Student: The target is long-chain-fatty-acid--CoA ligase FadD13 from Nocardiaceae: MIITGGENVYPAEVEEALFDHPAVAEVAVIGTPDEKWGEAICAVVVPRPGATVDLEELRSHAAERIGRYKLPRRLELLNCLPRNAAGKVLKTELRRRYNTLS

The starting binder is a nanobody, numbered sequentially along its chain, as is the target: QVQLQESGGGLVQPGGSLRLSCAASGRTSGILRSSWFRQAPGKEREFVAVASRLSGRTFYADSVQGRFTVSRDDAKNTVYLQMNSLKPEDTAVYYCAIDRLDPDSDYIRYWGQGTQVTVSA

Predicted structure:
């Protein structure tokens, strides 16, 4: 659960809305520290080969399905998501990577 | 939990057309999108096309753009791939896949058994 601007946001709801975008091959949603919001919603996306993915396009697509306060404010692009041997996305590794970069 | 069965493959001359079908059975609720992949002998499986269930938006690999069309019949839980202007390089086993997201940001992809498409001069 992400708390942004005092609102509770479940990553799975945001992930579902973003994954519906056909240029998105994989997605994971994490919270990152933010001075204004407490946490900012960060989308970590693997685009399909040849696709261009930017934050405003993803926000516009997701806004048809979820409220504005649930939309990602940050986008990070990867070639692949980190996963354990069982295939589960390692969100702790993603948070470690992007919390230290921001 | 979900079974996928492809059909409609076969032998066709260059320039010809085929329509592939993928029927889904079992737990078909919660599917977010349906995809087509293909694998030629000695090559890795590659993406062909995807249709998003909720938005209806589609995306195609560059190699098939303008020639292939993905569509769905939700009443039959079936996805189609219309393949026009076929070329020898389209020869492959074609697989359909569906994706569901789990609450932990894991997704489960289910694969069909595949259907052979052969395009020979």
């Amino acid at each position: 659960m992400i708390i942004t601007g005092g609102e509770n946001v479940y990553p799975a709801e945001v992930e579902e809305a973003l994954f519906d975008h056909p240029a998105v091959a994989e997605v994971a949603v994490i919270g990152t520290p933010d001075e204004k919001w407490g946490e900012a919603i960060c989308a970590v996306v693997v685009p399909r080969p040849g696709a261009t993915v930017d934050l405003e396009e993803l926000r516009s697509h997701a806004a048809e399905r979820i409220g504005r306060y649930k939309l990602p404010r940050r986008l990070e692009l990867l070639n692949c998501l980190p996963r354990n041997a069982a295939g589960k996305v390692l969100k702790t590794e993603l948070r470690r990577r992007y919390n230290t970069l921001s | 939990q979900v079974q996928l069965q492809e059909s409609g493959g076969g032998l066709v001359q260059p320039g010809g057309s085929l329509r592939l079908s993928c029927a889904a059975s079992g737990r078909t609720s919660g599917i977010l999108r349906s995809s087509w992949f293909r694998q030629a002998p000695g090559k890795e499986r590659e993406f062909v096309a995807v249709a998003s269930r909720l938005s209806g938006r589609t995306f195609y690999a560059d190699s098939v753009q303008g020639r292939f069309t993905v569509s769905r019949d939700d009443a039959k839980n079936t996805v189609y791939l219309q393949m026009n202007s076929l070329k020898p390089e389209d020869t492959a086993v074609y697989y359909c896949a569906i994706d569901r997201l789990d609450p932990d940001s894991d997704y489960i992809r289910y694969w069909g058994q595949g259907t052979q498409v052969t395009v020979s001069a």

All structures, and all verdicts on whether binding rises, falls or holds, are computed rather than measured.

The first step is T58I in CDR2, where the binder's Thr58 grazes target Pro22. Would this variant be preferred over the starting design?

Tutor: No, the start is predicted to bind far better, and it remains our baseline until something beats it. The variant has no reliable pose, which that faint contact doesn't explain.

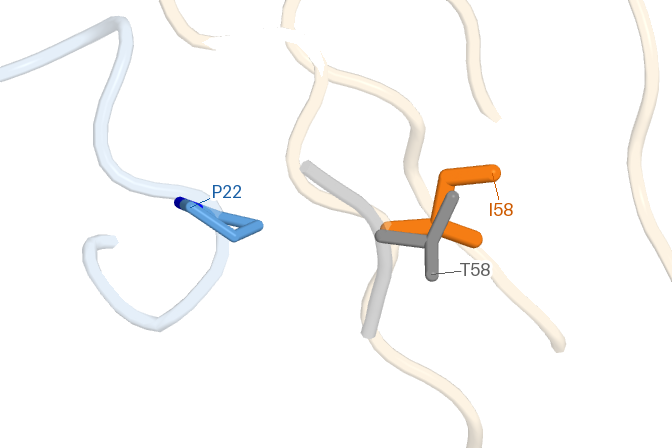
T58I overlaid on the baseline pose near target Pro22, with the old side chain gray, the new one orange and target residues blue. Here and below, any dashes link polar atoms that lie close in one sampled model; the text counts only contacts that most of the models share.

Student: Binder Val50, in CDR2, rests against target Pro22 and Arg48. In what direction, if any, would V50Y move binding?

Tutor: Sharply downward, by prediction, with no convincing placement on the target. A tyrosine ring is probably too large for the space valine fills.

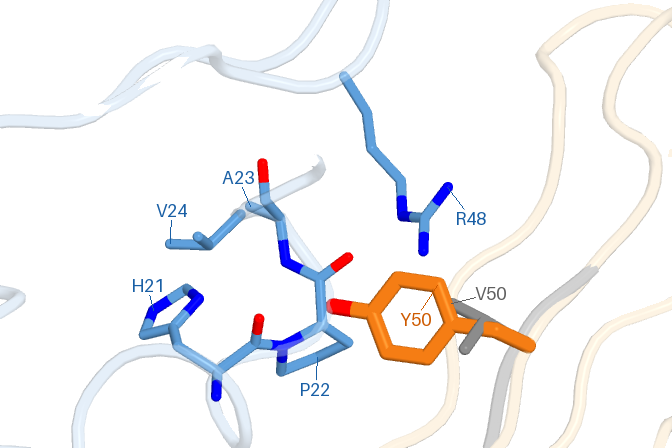
V50Y overlaid on the baseline pose near target Pro22 and Arg48.

Student: Binder Arg57 lies against target His21 and Pro22, hydrogen-bonds to His61 and forms a salt bridge with the target's Glu57. Is R57Y better, worse or the same?

Tutor: Far worse in the model, and its pose is uncertain. Tyrosine has no positive charge, so losing the salt bridge is a likely cause.

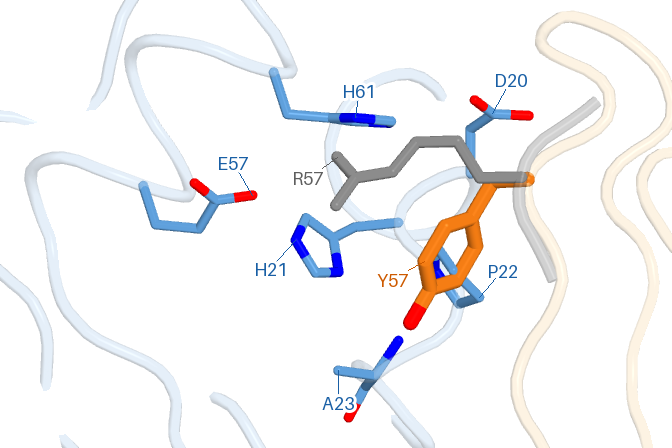
R57Y overlaid on the baseline pose near target Pro22, Glu57 and His61.

Student: In CDR3, binder Asp99 contacts target Phe19, and binder Asp104 brushes target Lys88. If V50Y/D99T/D104S were the only difference from the baseline, would binding remain the same?

Tutor: No, it is expected to fall steeply, with no dependable pose. V50Y does that alone, so we learn little about the other two replacements.

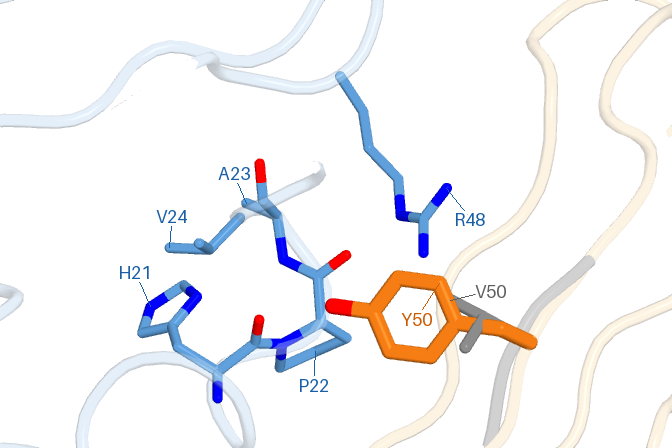
V50Y from the combined variant, overlaid on the baseline pose near target Pro22 and Arg48.

Student: Binder Leu54, in CDR2, touches target Asp20 and Arg65, and its backbone hydrogen-bonds to that aspartate. For L54F, what is the direction of any change?

Tutor: Downward: predicted binding deteriorates greatly, and no clear pose emerges. The rigid ring may fit poorly where leucine sits.

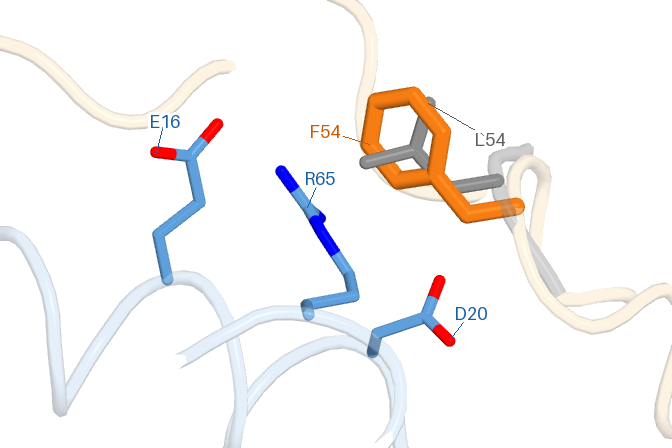
L54F near target Glu16, Asp20 and Arg65.

Student: Would L54D, at that same position, be preferred over the baseline?

Tutor: No, the baseline is computed to bind far better, and the variant cannot be placed reliably. Aspartate might pair with target Arg65, but repulsion from target Asp20 and the lost nonpolar surface may outweigh that. Both shape and chemistry seem to matter.

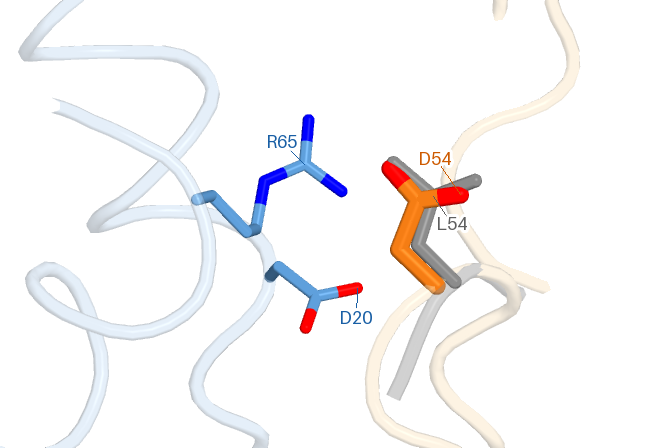
L54D overlaid on the baseline pose near target Asp20 and Arg65.

Student: Binder Ser55 hydrogen-bonds to target Asp20 through both backbone and side chain. Which way, if any, would S55G move binding?

Tutor: Far downward in the prediction, leaving no trustworthy pose. Glycine removes the hydroxyl and may also loosen the loop around that aspartate.

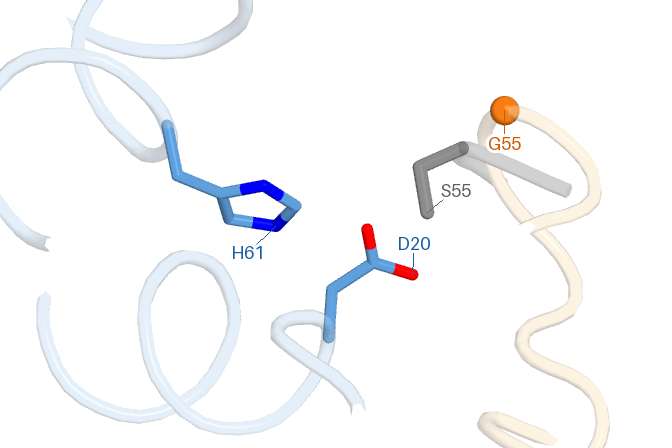
S55G overlaid on the baseline pose near target Asp20 and His61.

Student: Binder Asp106, in CDR3, meets target Lys88 and hydrogen-bonds to the backbone of target Val89. Is D106Y better, worse or the same?

Tutor: About the same, as modelled, so it isn't kept. The tyrosine lies along target Ala86, Gly87 and Lys88, perhaps making up in surface contact for the lost hydrogen bond.

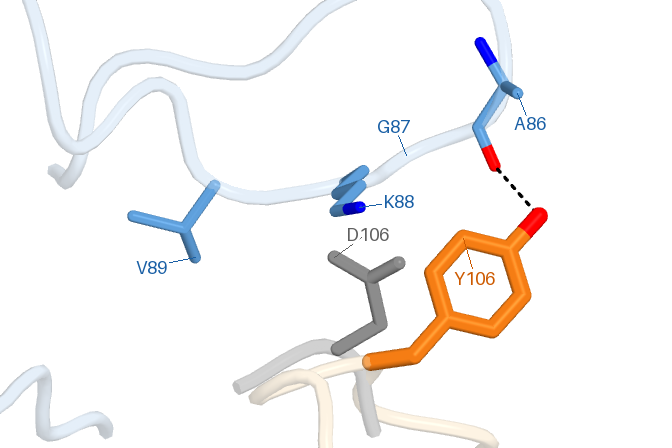
D106Y near target Ala86, Gly87, Lys88 and Val89.

Student: Binder Ser35, in CDR1, only just reaches target Arg48. With S35D as the sole difference, would binding remain the same?

Tutor: Yes, predicted binding is roughly unchanged, and the baseline stands. Asp35 forms a salt bridge with target Arg48, and binder Arg33 gains a hydrogen bond to the backbone of target His21. The cost of stripping water from the new charge may cancel those gains.

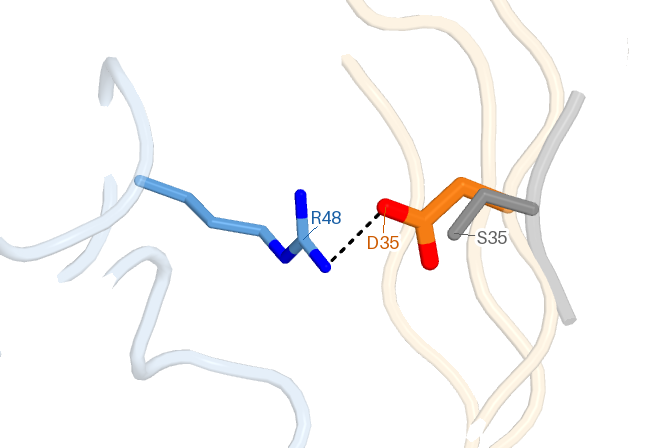
S35D near target Arg48.

Student: Binder Ser105 hydrogen-bonds to target Glu15 and Lys91, while binder Leu54 and Ser55 hold target Asp20. For L54Y/S55R/S105D, what is the direction of any change?

Tutor: Downward: computed binding is far weaker, with no settled pose. Bulky residues could disrupt the hold on Asp20, and the new aspartate could repel Glu15, but this step cannot separate those effects.

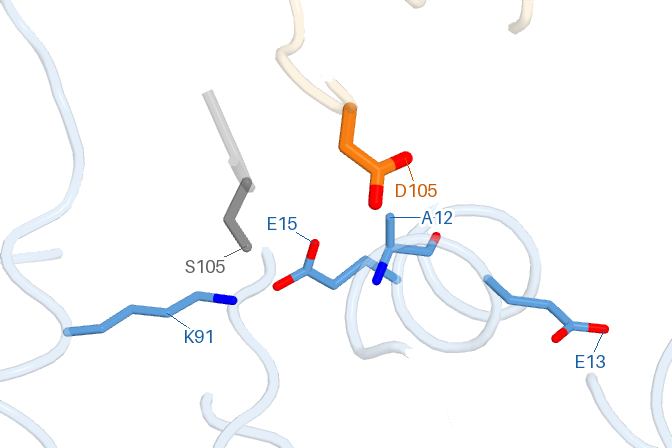
S105D from the combined variant, overlaid on the baseline pose near target Glu15 and Lys91.

Student: Back at binder Thr58, which skims target Pro22, would T58L be preferred over the baseline?

Tutor: No, it is predicted to bind far worse and lacks a credible pose. Since isoleucine and leucine both fare badly, threonine's small size or hydroxyl may support the shape of CDR2.

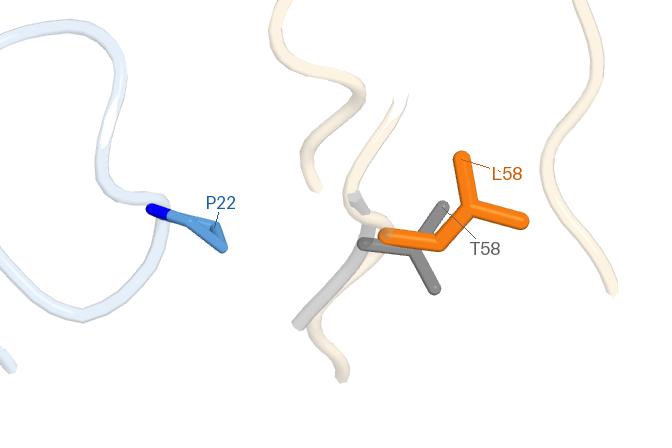
T58L overlaid on the baseline pose near target Pro22.

Student: Binder Arg33, in CDR1, leans on target Phe19 and hydrogen-bonds to the target backbone at Phe19, Val24 and Ala25, though it sits near the target's positive Arg48. Where, if anywhere, would R33I move binding?

Tutor: Steeply downward in the model, with the placement unresolved. Isoleucine removes the like-charge pairing, but its side chain cannot donate hydrogen bonds, which probably matter more.

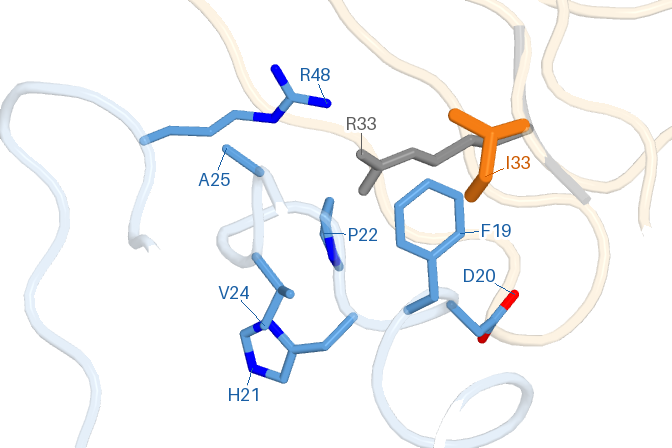
R33I overlaid on the baseline pose near target Phe19, Val24, Ala25 and Arg48.

Student: Binder Leu32 nestles against target Glu16 and Phe19. Is L32D better, worse or the same?

Tutor: Far worse by prediction, without a reliable pose. It likely deprives Phe19 of a nonpolar partner while putting a negative charge beside Glu16.

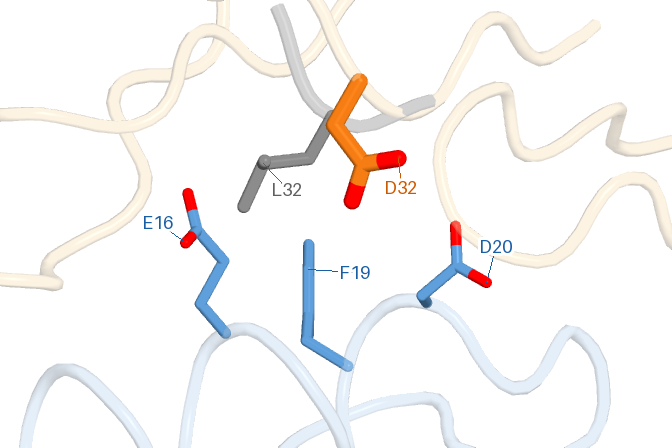
L32D overlaid on the baseline pose near target Glu16, Phe19 and Asp20.

Student: If L32Y were instead the only difference, would binding remain the same?

Tutor: No, a large decrease is expected, again with no clear pose. Tyrosine offers nonpolar surface, but its bulk or hydroxyl may not suit this spot.

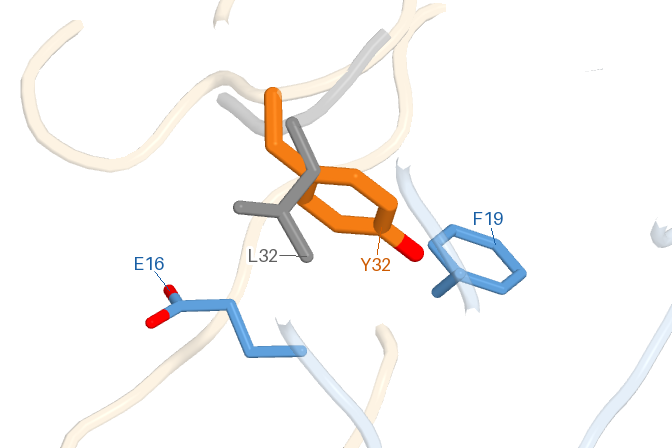
L32Y overlaid on the baseline pose near target Glu16 and Phe19.

Student: Binder Ser105 bonds to target Glu15 and Lys91, binder Asp106 contacts target Lys88 and Val89, and binder Tyr107 has no lasting target contact. For S105V/D106G/Y107F, what is the direction of any change?

Tutor: Upward: predicted binding improves greatly, and this becomes the baseline. Val105 and Gly106 make no persistent contact, but Phe107 settles against target Glu15, Phe19 and Val27. Glycine may let the loop bend so that the less polar ring reaches this patch, though no single replacement can take the credit.

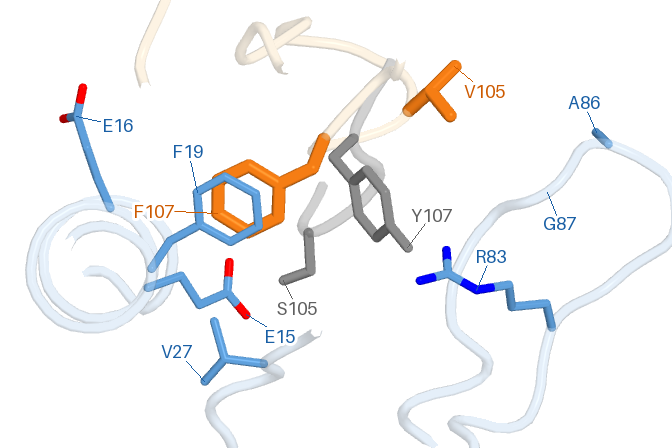
Y107F and S105V near target Glu15, Phe19, Val27 and Gly87.

Student: Binder Asp99 touches target Phe19. Would D99E be preferred over this new baseline?

Tutor: Yes, it is computed to bind better and is carried forward. Glu99 touches the same Phe19, so the contacts don't explain the gain; its extra length may simply fit more comfortably.

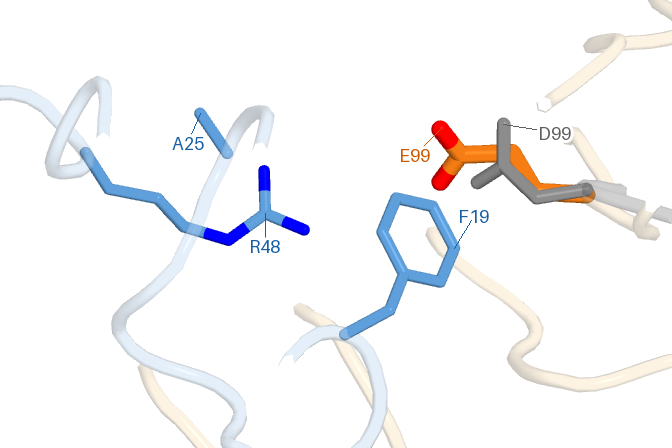
D99E near target Phe19, Ala25 and Arg48.

Student: Binder Ser55 still hydrogen-bonds to target Asp20. In what direction, if any, would S55G move binding now?

Tutor: Far downward again, by prediction, so serine stays. Gly55 loses the bonds to Asp20 and merely grazes target Glu64. Binder Leu54 stops resting against Asp20, and binder Arg57 shifts its packing from target His21 to His61. This suggests that serine helps position the surrounding loop.

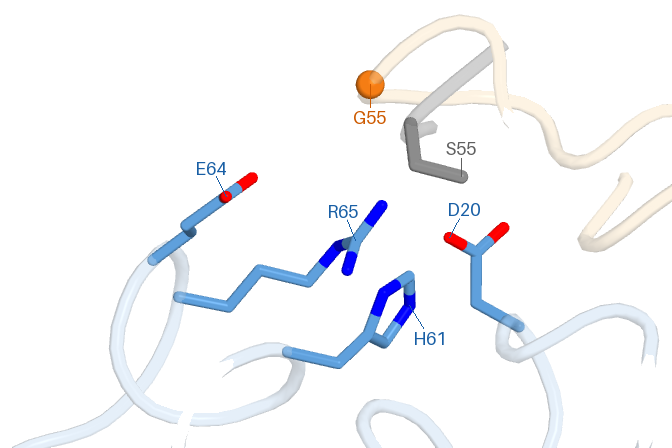
S55G near target Asp20, His61, Glu64 and Arg65.

Student: Binder Leu101, in CDR3, makes only glancing contact with target Ala12 and Glu16. Is L101K better, worse or the same?

Tutor: Better in the model, and it is kept. Lys101 forms a salt bridge with target Glu16, the likely source of the gain. Binder Val105 also gains contact with target Gly87, binder Phe107 trades target Val27 for Glu16, and binder Leu54 loses its packing against target Asp20 but keeps the backbone bond.

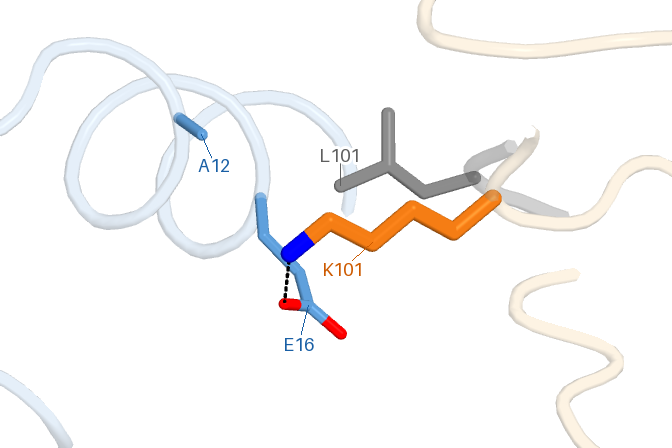
L101K near target Ala12 and Glu16.

Student: Which design is best overall?

Tutor: The one carrying D99E/L101K/S105V/D106G/Y107F, which has a confidently modelled interface and is predicted to bind far better than the start: QVQLQESGGGLVQPGGSLRLSCAASGRTSGILRSSWFRQAPGKEREFVAVASRLSGRTFYADSVQGRFTVSRDDAKNTVYLQMNSLKPEDTAVYYCAIERKDPDVGFIRYWGQGTQVTVSA

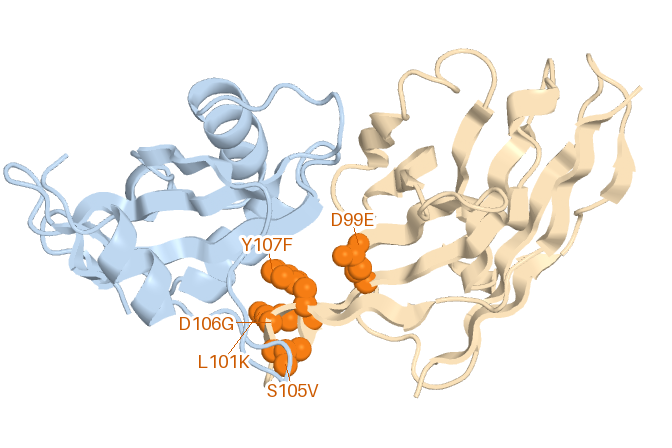
The final complex, with the target pale blue, the binder pale orange and side chains that differ from the start as orange spheres.

Student: What does this target want from a binder?

Tutor: The predictions favor surrounding target Phe19 with binder Leu32, Arg33, Glu99 and Phe107, with the arginine also bonding to the target backbone. They favor a positive side chain at binder position 101, facing target Glu16, and the less polar CDR3 stretch of Val105, Gly106 and Phe107 taken together.

In CDR2, they favor the starting residues: Ser55 bonding to target Asp20, Leu54 against target Arg65, Arg57 paired with target Glu57, and compact Val50 and Thr58 near target Pro22. Binder Phe47, Ser52 and Phe59 also make contact, but their importance is untested.

They disfavor aromatic rings at binder positions 32, 50, 54 and 57, aspartate at 32 or 54, isoleucine at 33, glycine at 55, and larger nonpolar residues at 58. An added salt bridge is no guarantee either: predicted binding rises with the one to target Glu16, but stays about level with the one to target Arg48.